# Reading a nanobody's interface with a Cyanobium response regulator

The starting design is a nanobody (VHH) of 115 residues. Its target is a response regulator from an unclassified Cyanobium, or possibly one domain of that protein.

Target sequence: MSGHQKHLSVAVVDDDPRIRELLALELADLGSTATVYASAEELLVDPQCPGFDLLLLDLVLPGIDGFKALQRLRAKGHQGQIVIISANWNLGRSQQLIAAGANDYIVKTSLLEQLPELLANLLPGLKPCPGQERALQSA

Starting design: QVQLVESGGALVQPGGSLRLSCAASGFTVSKYAMRWYRQAPGKEREWVAGMIPGGGSASYEDSVKGRFTISRDDARNTVYLQMNSLKPEDTAVYYCNVNIRGMYWGQGTQVTVSS

Co-folded model of the target and the binder:
């Protein structure tokens, strides 16, 4: 599975061990390395946390829930992508999460289908279109 | 180059009002979620308000809901935070924030609420 291709470092936070295992296997098949956490507390104290390119963060968690975890991660300056995952779609909740710092809100039943595109959008290697994206680039 | 410049922080008395501005350059504010955070002395930085791209639905931290309003002037590429009914616990440095393949912060603007 792994090769010379660059790999994204992904955290999966979900209190359901079947979801953690499923996502870890799917991420591995897509060439990414997953670290799994059963709670937001475990993620937040891990020194590895600032290094993740992508966090898949369950909204409903015992203890610190996904909304509170999101707020703490962003307030501490976490730079990576944070995607909230949830059993149920809710437009108002998705808007609240985006406004608080999430990059996206994805229903778990749709997550596996969306995961390849989500990872592809994070990989370096797509060159910006000349002109337009060069006007936005930093030095 | 992405830049955010906050302004409008001042010393105000409790119950007063203040409007903060965040002038953005290097990107179009309506295309990204724009956010305000604050950091009080001795505390961790906390999220205050956010506005999603496009239509601009806004969300607020519970302690400021009903008192603070985030808004956007697309022609000036500027985001605002209108703060009403200010309390001493609102004293903080306020930061504007955008995430464009990474978190960008302004330098912050000091708001002090004191009698």
């Amino acid at each position: 599975m792994s090769g010379h291709q660059k790999h994204l470092s992904v955290a999966v936070v979900d209190d359901d061990p079947r979801i953690r295992e499923l996502l870890a296997l799917e991420l591995a098949d897509l060439g990414s390395t997953a670290t799994v956490y059963a709670s937001a507390e475990e993620l937040l104290v891990d020194p590895q946390c600032p290094g993740f390119d992508l966090l898949l963060l369950d909204l409903v968690l015992p203890g610190i829930d996904g909304f509170k975890a999101l707020q703490r991660l962003r307030a501490k300056g976490h730079q990576g992508q944070i995607v909230i995952i949830s059993a149920n779609w809710n437009l108002g909740r998705s808007q609240q999460l985006i406004a608080a710092g999430a990059n996206d809100y994805i229903v778990k039943t749709s997550l596996l289908e969306q995961l390849p595109e989500l990872l592809a959008n994070l990989l370096p290697g797509l060159k910006p279109c000349p002109g337009q994206e060069r006007a936005l680039q930093s030095a | 180059q992405v830049q955010l410049v906050e302004s409008g922080g001042a010393l105000v008395q409790p119950g007063g009002s203040l409007r903060l501005s965040c002038a953005a350059s290097g990107f179009t504010v309506s295309k990204y979620a724009m956010r305000w955070y604050r950091q009080a002395p001795g505390k961790e930085r906390e999220w205050v308000a956010g506005m999603i791209p496009g239509g601009g639905s806004a969300s607020y931290e519970d302690s400021v809901k009903g008192r603070f309003t985030i808004s956007r002037d697309d022609a000036r590429n500027t985001v605002y935070l209108q703060m009403n009914s200010l309390k001493p616990e609102d004293t903080a440095v306020y930061y504007c924030n955008v995430n464009i393949r990474g978190m960008y912060w302004g330098q912050g603007t000091q708001v002090t609420v004191s009698s």

Residues are numbered sequentially along each chain, not by an antibody numbering scheme. All structures and binding outcomes here are computer predictions, and none has been measured in an experiment.

The nanobody meets the target with both its framework and its CDR loops. One contact patch is the target helix bearing Gln95 to Ala100. The binder's Arg35, in CDR1, hydrogen bonds to the backbone of target Ile98 and Ala99 and lies against target Ala99, Ala100 and Gly101. Framework Trp47 covers the same alanines and also bonds to the backbone of target Ala99. From CDR2, Ile52 rests on target Gln95, Ile98 and Ala99, and Ser59 on target Gln96.

A neighboring patch is the target helix bearing Arg74 and Ala75, with the loop that follows it. The binder's framework Tyr37 contacts both residues, and Arg45 contacts target Ala75. In CDR3, Met103 lies against target Arg74 and Gln79 and forms a backbone hydrogen bond with the latter.

## 1. Gly102 to Lys

Changing Gly102 to Lys in CDR3 gives a better predicted binder than the starting design. The glycine only grazes target Gln79, and the lysine does no more, so the contacts do not explain the gain. Replacing a flexible glycine may steady the loop next to the binder's Met103. This mutant becomes the running best.

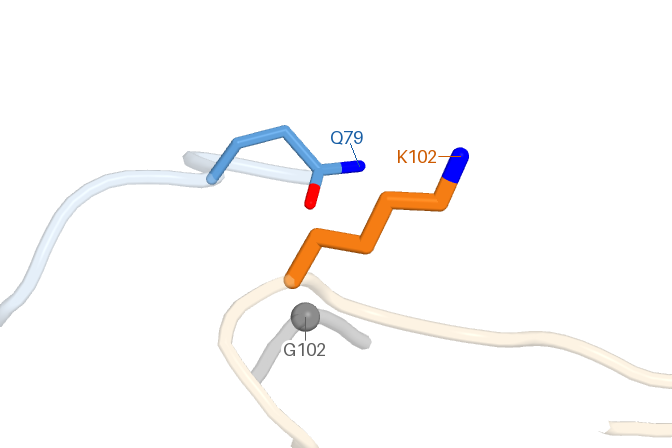
Gly102 to Lys beside target Gln79, with the old side chain in gray, the new one in orange and target residues in blue. The close-ups each come from a single predicted structure, whose polar contacts are dashed; the discussion ignores those that don't recur across predictions.

## 2. Arg35 to Gln

With Arg35 changed to Gln in CDR1, the mutant is about as good a predicted binder as the running best. Glutamine gives up the arginine's hydrogen bonds to the backbone of target Ile98 and Ala99 and only brushes that stretch. The binder's Trp47 also loses its hold on target Ala99. Meanwhile, binder Ala33 settles against target Ile98 and binder Ser57 against target Gln95, which may offset those losses. The running best keeps its arginine.

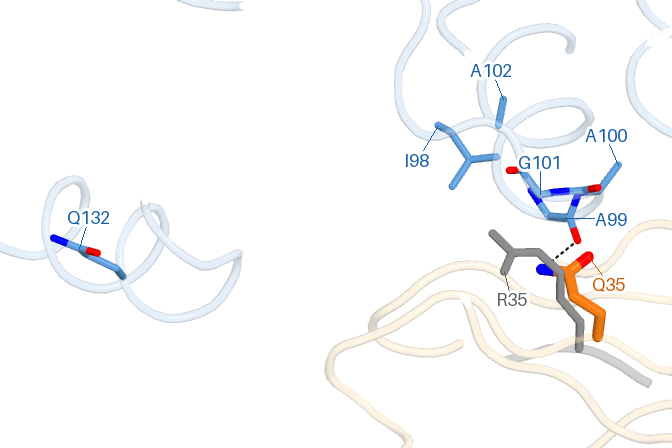
Arg35 to Gln, shown with target Ile98, Ala99, Ala100 and Gly101.

## 3. Ala33 to Asn

Mutating Ala33 to Asn, also in CDR1, makes a far poorer predicted binder. The alanine sits just within reach of target Ile98 and Gln132, while the mutant cannot be placed reliably on the target. A larger, polar side chain may fit badly beside the hydrophobic isoleucine. Ala33 stays.

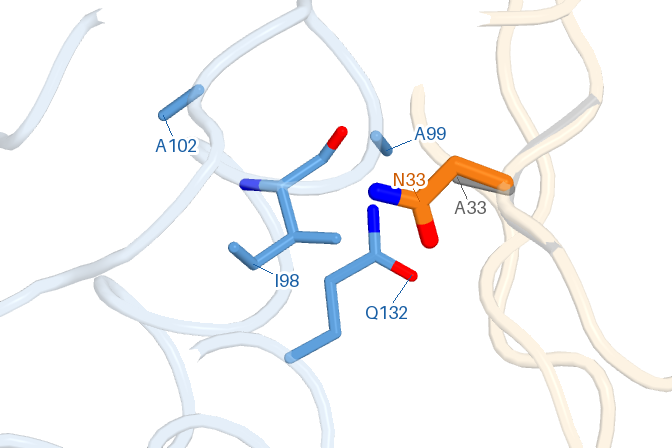
Ala33 to Asn, overlaid on the earlier design's pose, near target Ile98 and Gln132.

## 4. Arg35 to Lys

The Arg35 to Lys mutant is a poorer predicted binder than the running best. Lysine preserves the positive charge, but it loses the backbone hydrogen bonds and keeps close contact only with target Gly101. A new contact between binder Met103 and target Gly77 does not make up the difference.

Arginine's broad guanidinium group can span neighboring backbone carbonyls more readily than lysine's compact amine. Since uncharged glutamine holds level here, charge alone does not seem to be what this site rewards. The mutation is dropped.

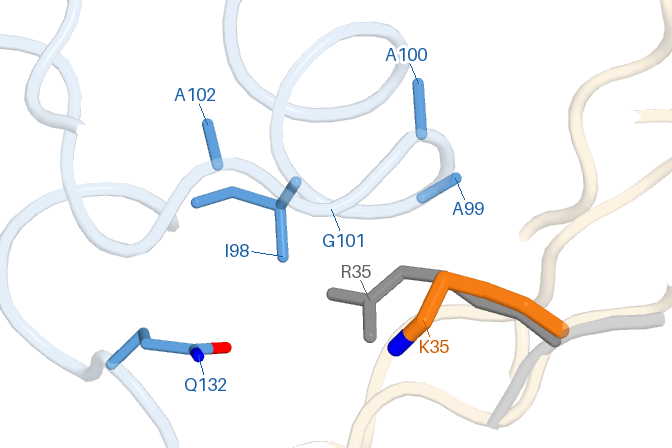
Arg35 to Lys, with the target stretch from Ile98 to Ala102.

## 5. Gly50 to Thr

Gly50 to Thr, in CDR2, yields a far poorer predicted binder. The glycine lies at the edge of contact with target Ala99, and with threonine no dependable binding pose emerges. Glycine has no side chain, so it may be leaving the room that the target helix needs to approach the binder's Trp47 and Arg35. It is retained.

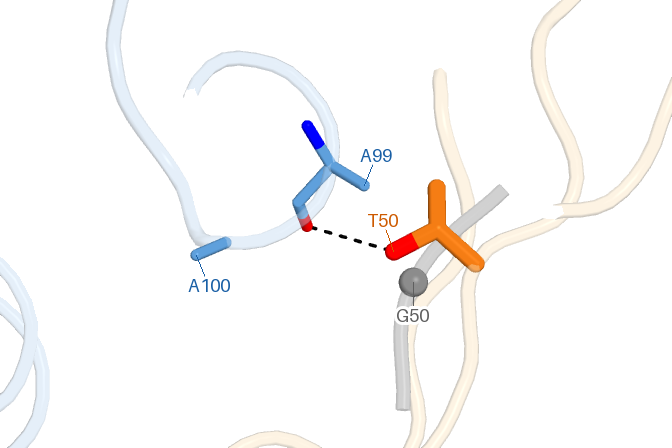
Gly50 to Thr, opposite target Ala99 and Ala100.

## 6. Lys31 to Arg and Ser59 to Asn

Combining Lys31 to Arg in CDR1 with Ser59 to Asn in CDR2 produces a far poorer predicted binder. In the running best, the lysine has only a glancing contact with target Gln132, while the serine sits against target Gln96. The mutant's position on the target is uncertain. Both side chains grow, and either could disturb the fit, so the loss cannot be assigned to one. Neither is kept.

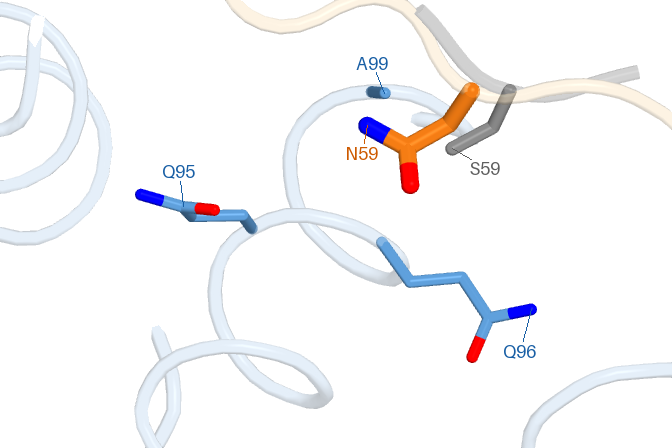
Ser59 to Asn, shown with target Gln95, Gln96 and Ala99.

## 7. Arg35 to Gln and Ser59 to Asp

When Arg35 to Gln is paired with Ser59 to Asp, the result is a far poorer predicted binder. The arginine's backbone bonds and the serine's contact with target Gln96 give way to a complex that cannot be modelled with confidence.

Gln35 alone is tolerated in this same background, so suspicion falls on Asp59, by itself or in combination. A carboxylate is costly to bury without a suitable partner and may not suit the place beside target Gln96. The running best is unchanged.

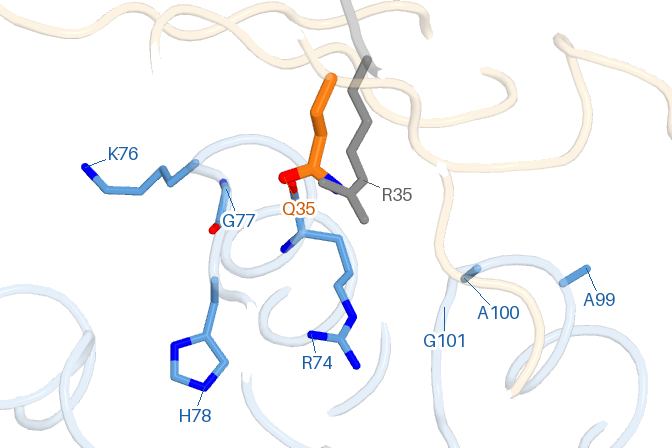
Arg35 to Gln in this double mutant, with target Arg74, Gly77, Ala99 and Gly101 among the residues drawn.

## 8. Arg35 to Leu and Met103 to Asn

Arg35 to Leu together with Met103 to Asn in CDR3 is a far poorer predicted binder than the running best. No trustworthy pose is found, but the old contacts suggest why. Leucine's side chain cannot hydrogen bond to the backbone of target Ile98 and Ala99, and asparagine lacks the long nonpolar chain that methionine lays against target Arg74 and Gln79. Both patches are altered at once, so their shares are unknown. Both mutations are discarded.

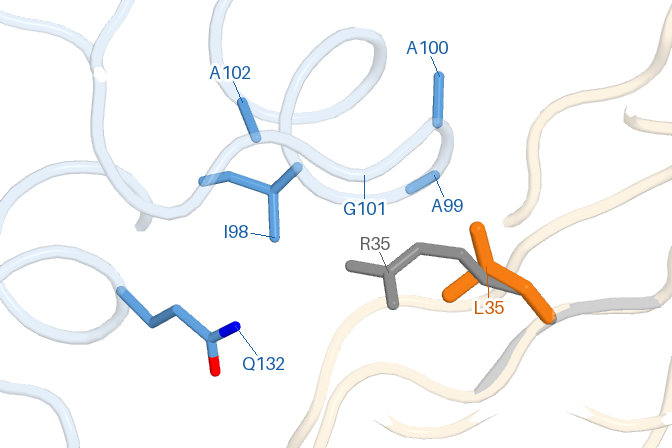
Arg35 to Leu, superimposed on the earlier design's pose, by target Ile98 through Ala102.

## 9. Arg35 to Glu and Arg101 to Leu

A far poorer predicted binder results from Arg35 to Glu with Arg101 to Leu in CDR3. In the running best, the binder's Arg101 lies against target Gly125 and hydrogen bonds to its backbone, a bond that leucine's side chain cannot make. Glutamate at 35 would bring negative charge toward backbone oxygens that arginine serves as a donor. The mutant has no settled pose, and either change could be responsible. Both arginines stay.

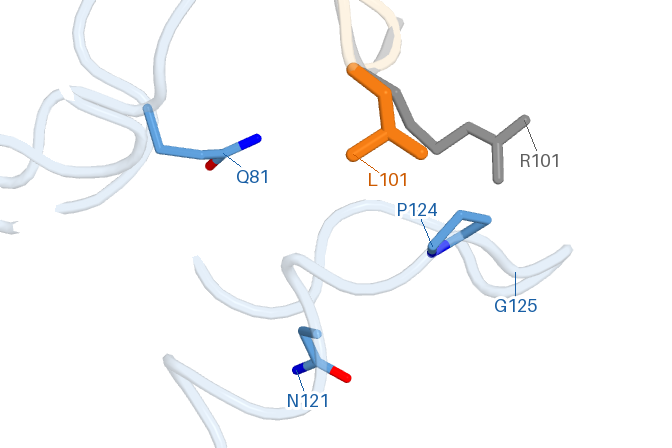
Arg101 to Leu, placed on the earlier design's pose, with target Gln81, Asn121, Pro124 and Gly125.

## 10. Arg35 to Leu and Ile52 to Ser

The mutant carrying Arg35 to Leu and Ile52 to Ser in CDR2 is a far poorer predicted binder. Its placement is unreliable. Isoleucine provides a hydrophobic surface against target Gln95, Ile98 and Ala99, which small, polar serine is unlikely to replace. Leucine also removes the hydrogen bond donor at 35. The two effects cannot be separated, and neither mutation goes forward.

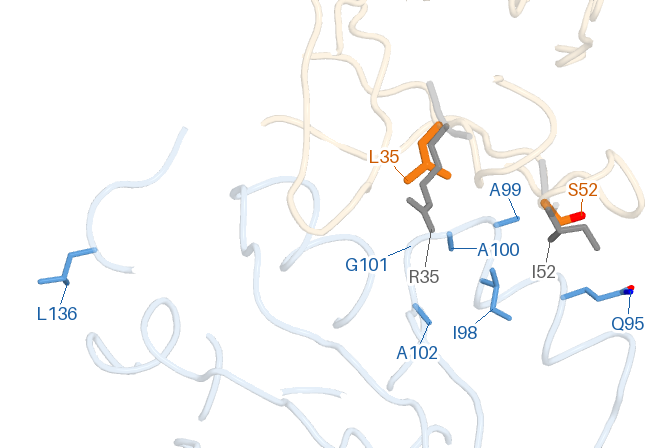
Arg35 to Leu and Ile52 to Ser, with target Gln95, Ile98, Ala99, Gly101 and Leu136.

## 11. Gly50 to Ser

Replacing Gly50 with Ser makes a far poorer predicted binder. As with threonine, the glycine's faint contact with target Ala99 gives way to an undetermined pose. Serine is small and unbranched, so threonine's branching is probably not the whole problem. Even a modest side chain may be too much here, and glycine remains.

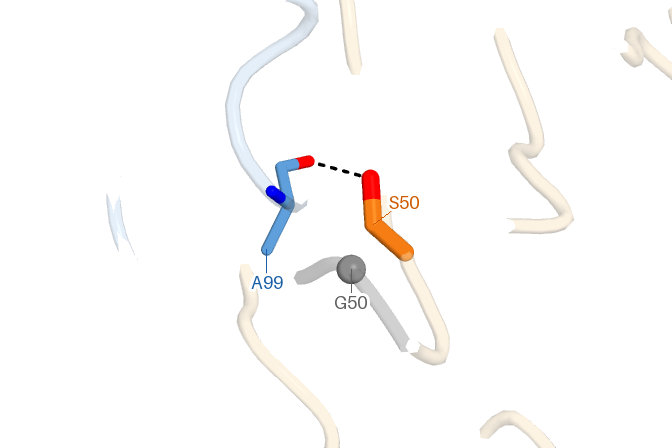
Gly50 to Ser, next to target Ala99.

## 12. Tyr32 to Gln and Asn99 to Ile

Tyr32 to Gln in CDR1, made with Asn99 to Ile in CDR3, gives a far better predicted binder. The tyrosine only skims target Gln132, and the glutamine has no consistent target contact. The binder's Asn99 is only loosely near target Arg74 and Asn103, whereas isoleucine sits firmly against target Arg74. Nearby, binder Met103 trades its close contact with target Gln79 for one with target Gly77.

An arginine has a hydrocarbon stem beneath its charged tip, and this can be a good partner for isoleucine. That makes Ile99 a plausible source of the gain, but neither mutation is tested alone. Both enter the new running best.

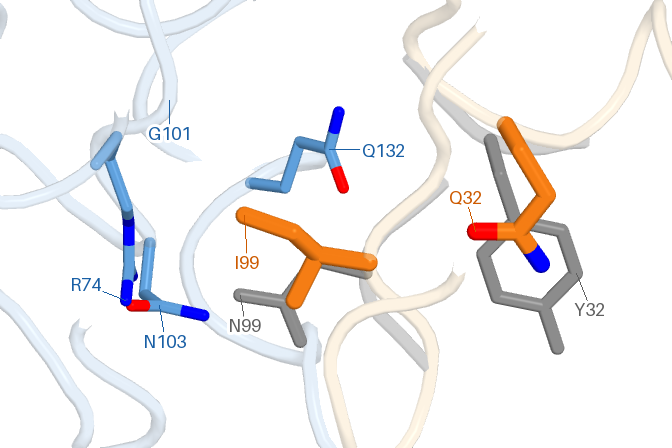
Asn99 to Ile and Tyr32 to Gln, with target Arg74, Gly101, Asn103 and Gln132.

## 13. Gly50 to Pro

Against the updated running best, Gly50 to Pro is a far poorer predicted binder. Proline makes closer contact with target Ala99 than glycine does. Binder Ala33 also meets target Ile98, and binder Ile99 and Arg101 gain backbone hydrogen bonds with target Gln132 and Gln81, respectively.

However, binder Arg35 loses its snug fit against target Ala99 and Gly101, and binder Trp47 loses its bond to target Ala99. As with serine and threonine, the added atoms probably disturb how the helix seats. New contacts need not mean a better fit, and Gly50 is kept.

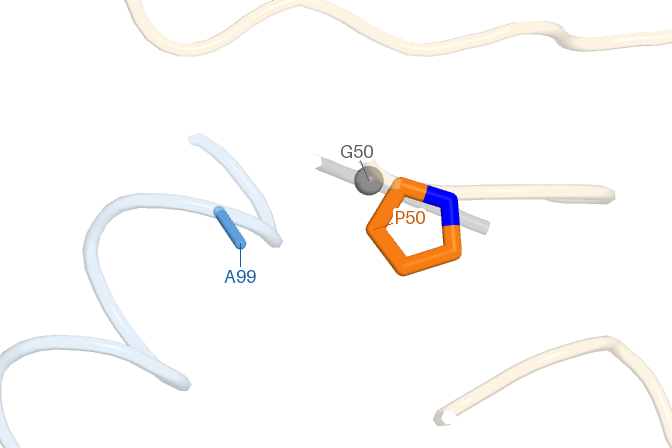
Gly50 to Pro, facing target Ala99.

## 14. Arg35 to Met

Substituting Met for Arg35 leaves a poorer predicted binder than the running best. Methionine still lies along target Ala99, Ala100 and Gly101, but the hydrogen bonds to the target backbone are gone. Binder Ile52 also loses the contact it now has with target Leu136. Filling the space appears insufficient, although the glutamine mutant suggests that losing those bonds can sometimes be offset. Arg35 stays.

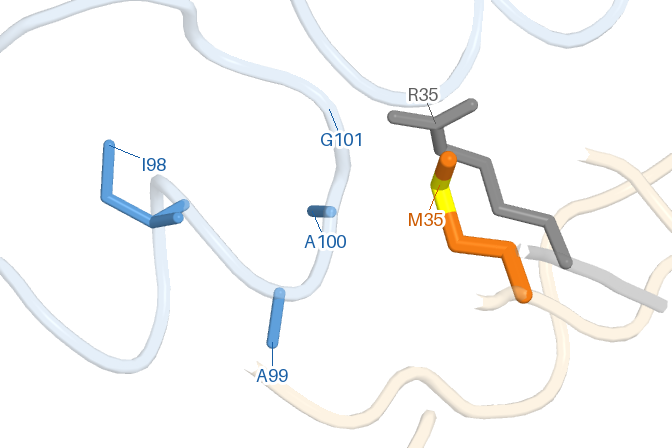
Arg35 to Met, alongside target Ile98, Ala99, Ala100 and Gly101.

## 15. Ile52 to Val

Ile52 to Val is neither a better nor a poorer predicted binder by any clear margin. Valine is one carbon shorter but still branched and hydrophobic, and it keeps the contacts with target Gln95, Ile98, Ala99 and Leu136. Binder Arg35 loses its contact with target Ala100 at no evident cost. The running best retains isoleucine.

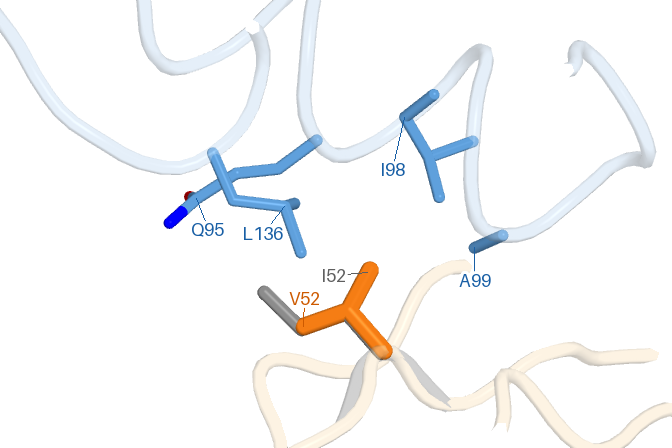
Ile52 to Val, with target Gln95, Ile98, Ala99 and Leu136.

## The final design

The best design overall comes from mutant 12 and carries Tyr32 to Gln, Asn99 to Ile and Gly102 to Lys. It is a far better predicted binder than the starting design, and its interface is modelled with confidence.

Final design: QVQLVESGGALVQPGGSLRLSCAASGFTVSKQAMRWYRQAPGKEREWVAGMIPGGGSASYEDSVKGRFTISRDDARNTVYLQMNSLKPEDTAVYYCNVIIRKMYWGQGTQVTVSS

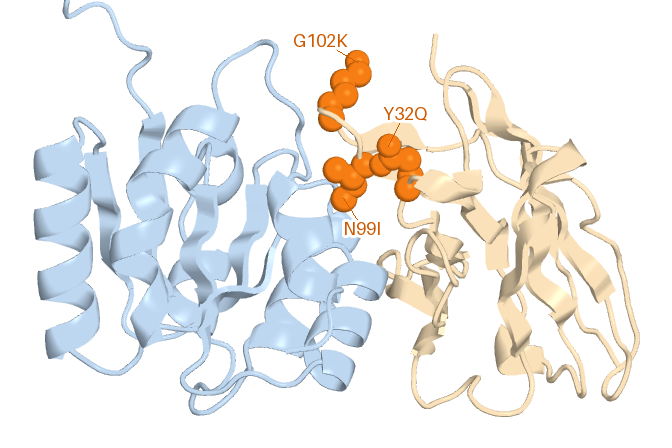
The whole final complex, with the target in pale blue, the binder in pale orange and the side chains that differ from the start as orange spheres.

## What this target wants from a binder

Around target Ile98 to Gly101, the predictions favor a close fit with hydrogen bonds to the backbone. Binder Arg35 and Trp47 supply these, and Trp47 also reaches target Phe67 and Gln71. At 35, glutamine is the only tested replacement that holds level, while lysine and methionine fall short. Position 52 suits a branched hydrophobic residue, either isoleucine or valine. Binder Pro53 adds contact with target Leu136, and binder Ser57 bonds to target Gln95.

Around target Arg74, the favored design presents nonpolar surface from binder Tyr37, Ile99 and Met103. Backbone hydrogen bonds link binder Arg45 to target Ala75 and binder Met103 to target Gln79. Lysine is preferred to glycine at binder position 102, and Gln32 is supported only in company with Ile99.

The predictions argue most clearly against serine, threonine or proline at binder position 50 and asparagine at 33, where glycine and alanine appear to leave needed room. Keeping Ser59, Arg101 and Met103 is also prudent, though their replacements are tested only in pairs.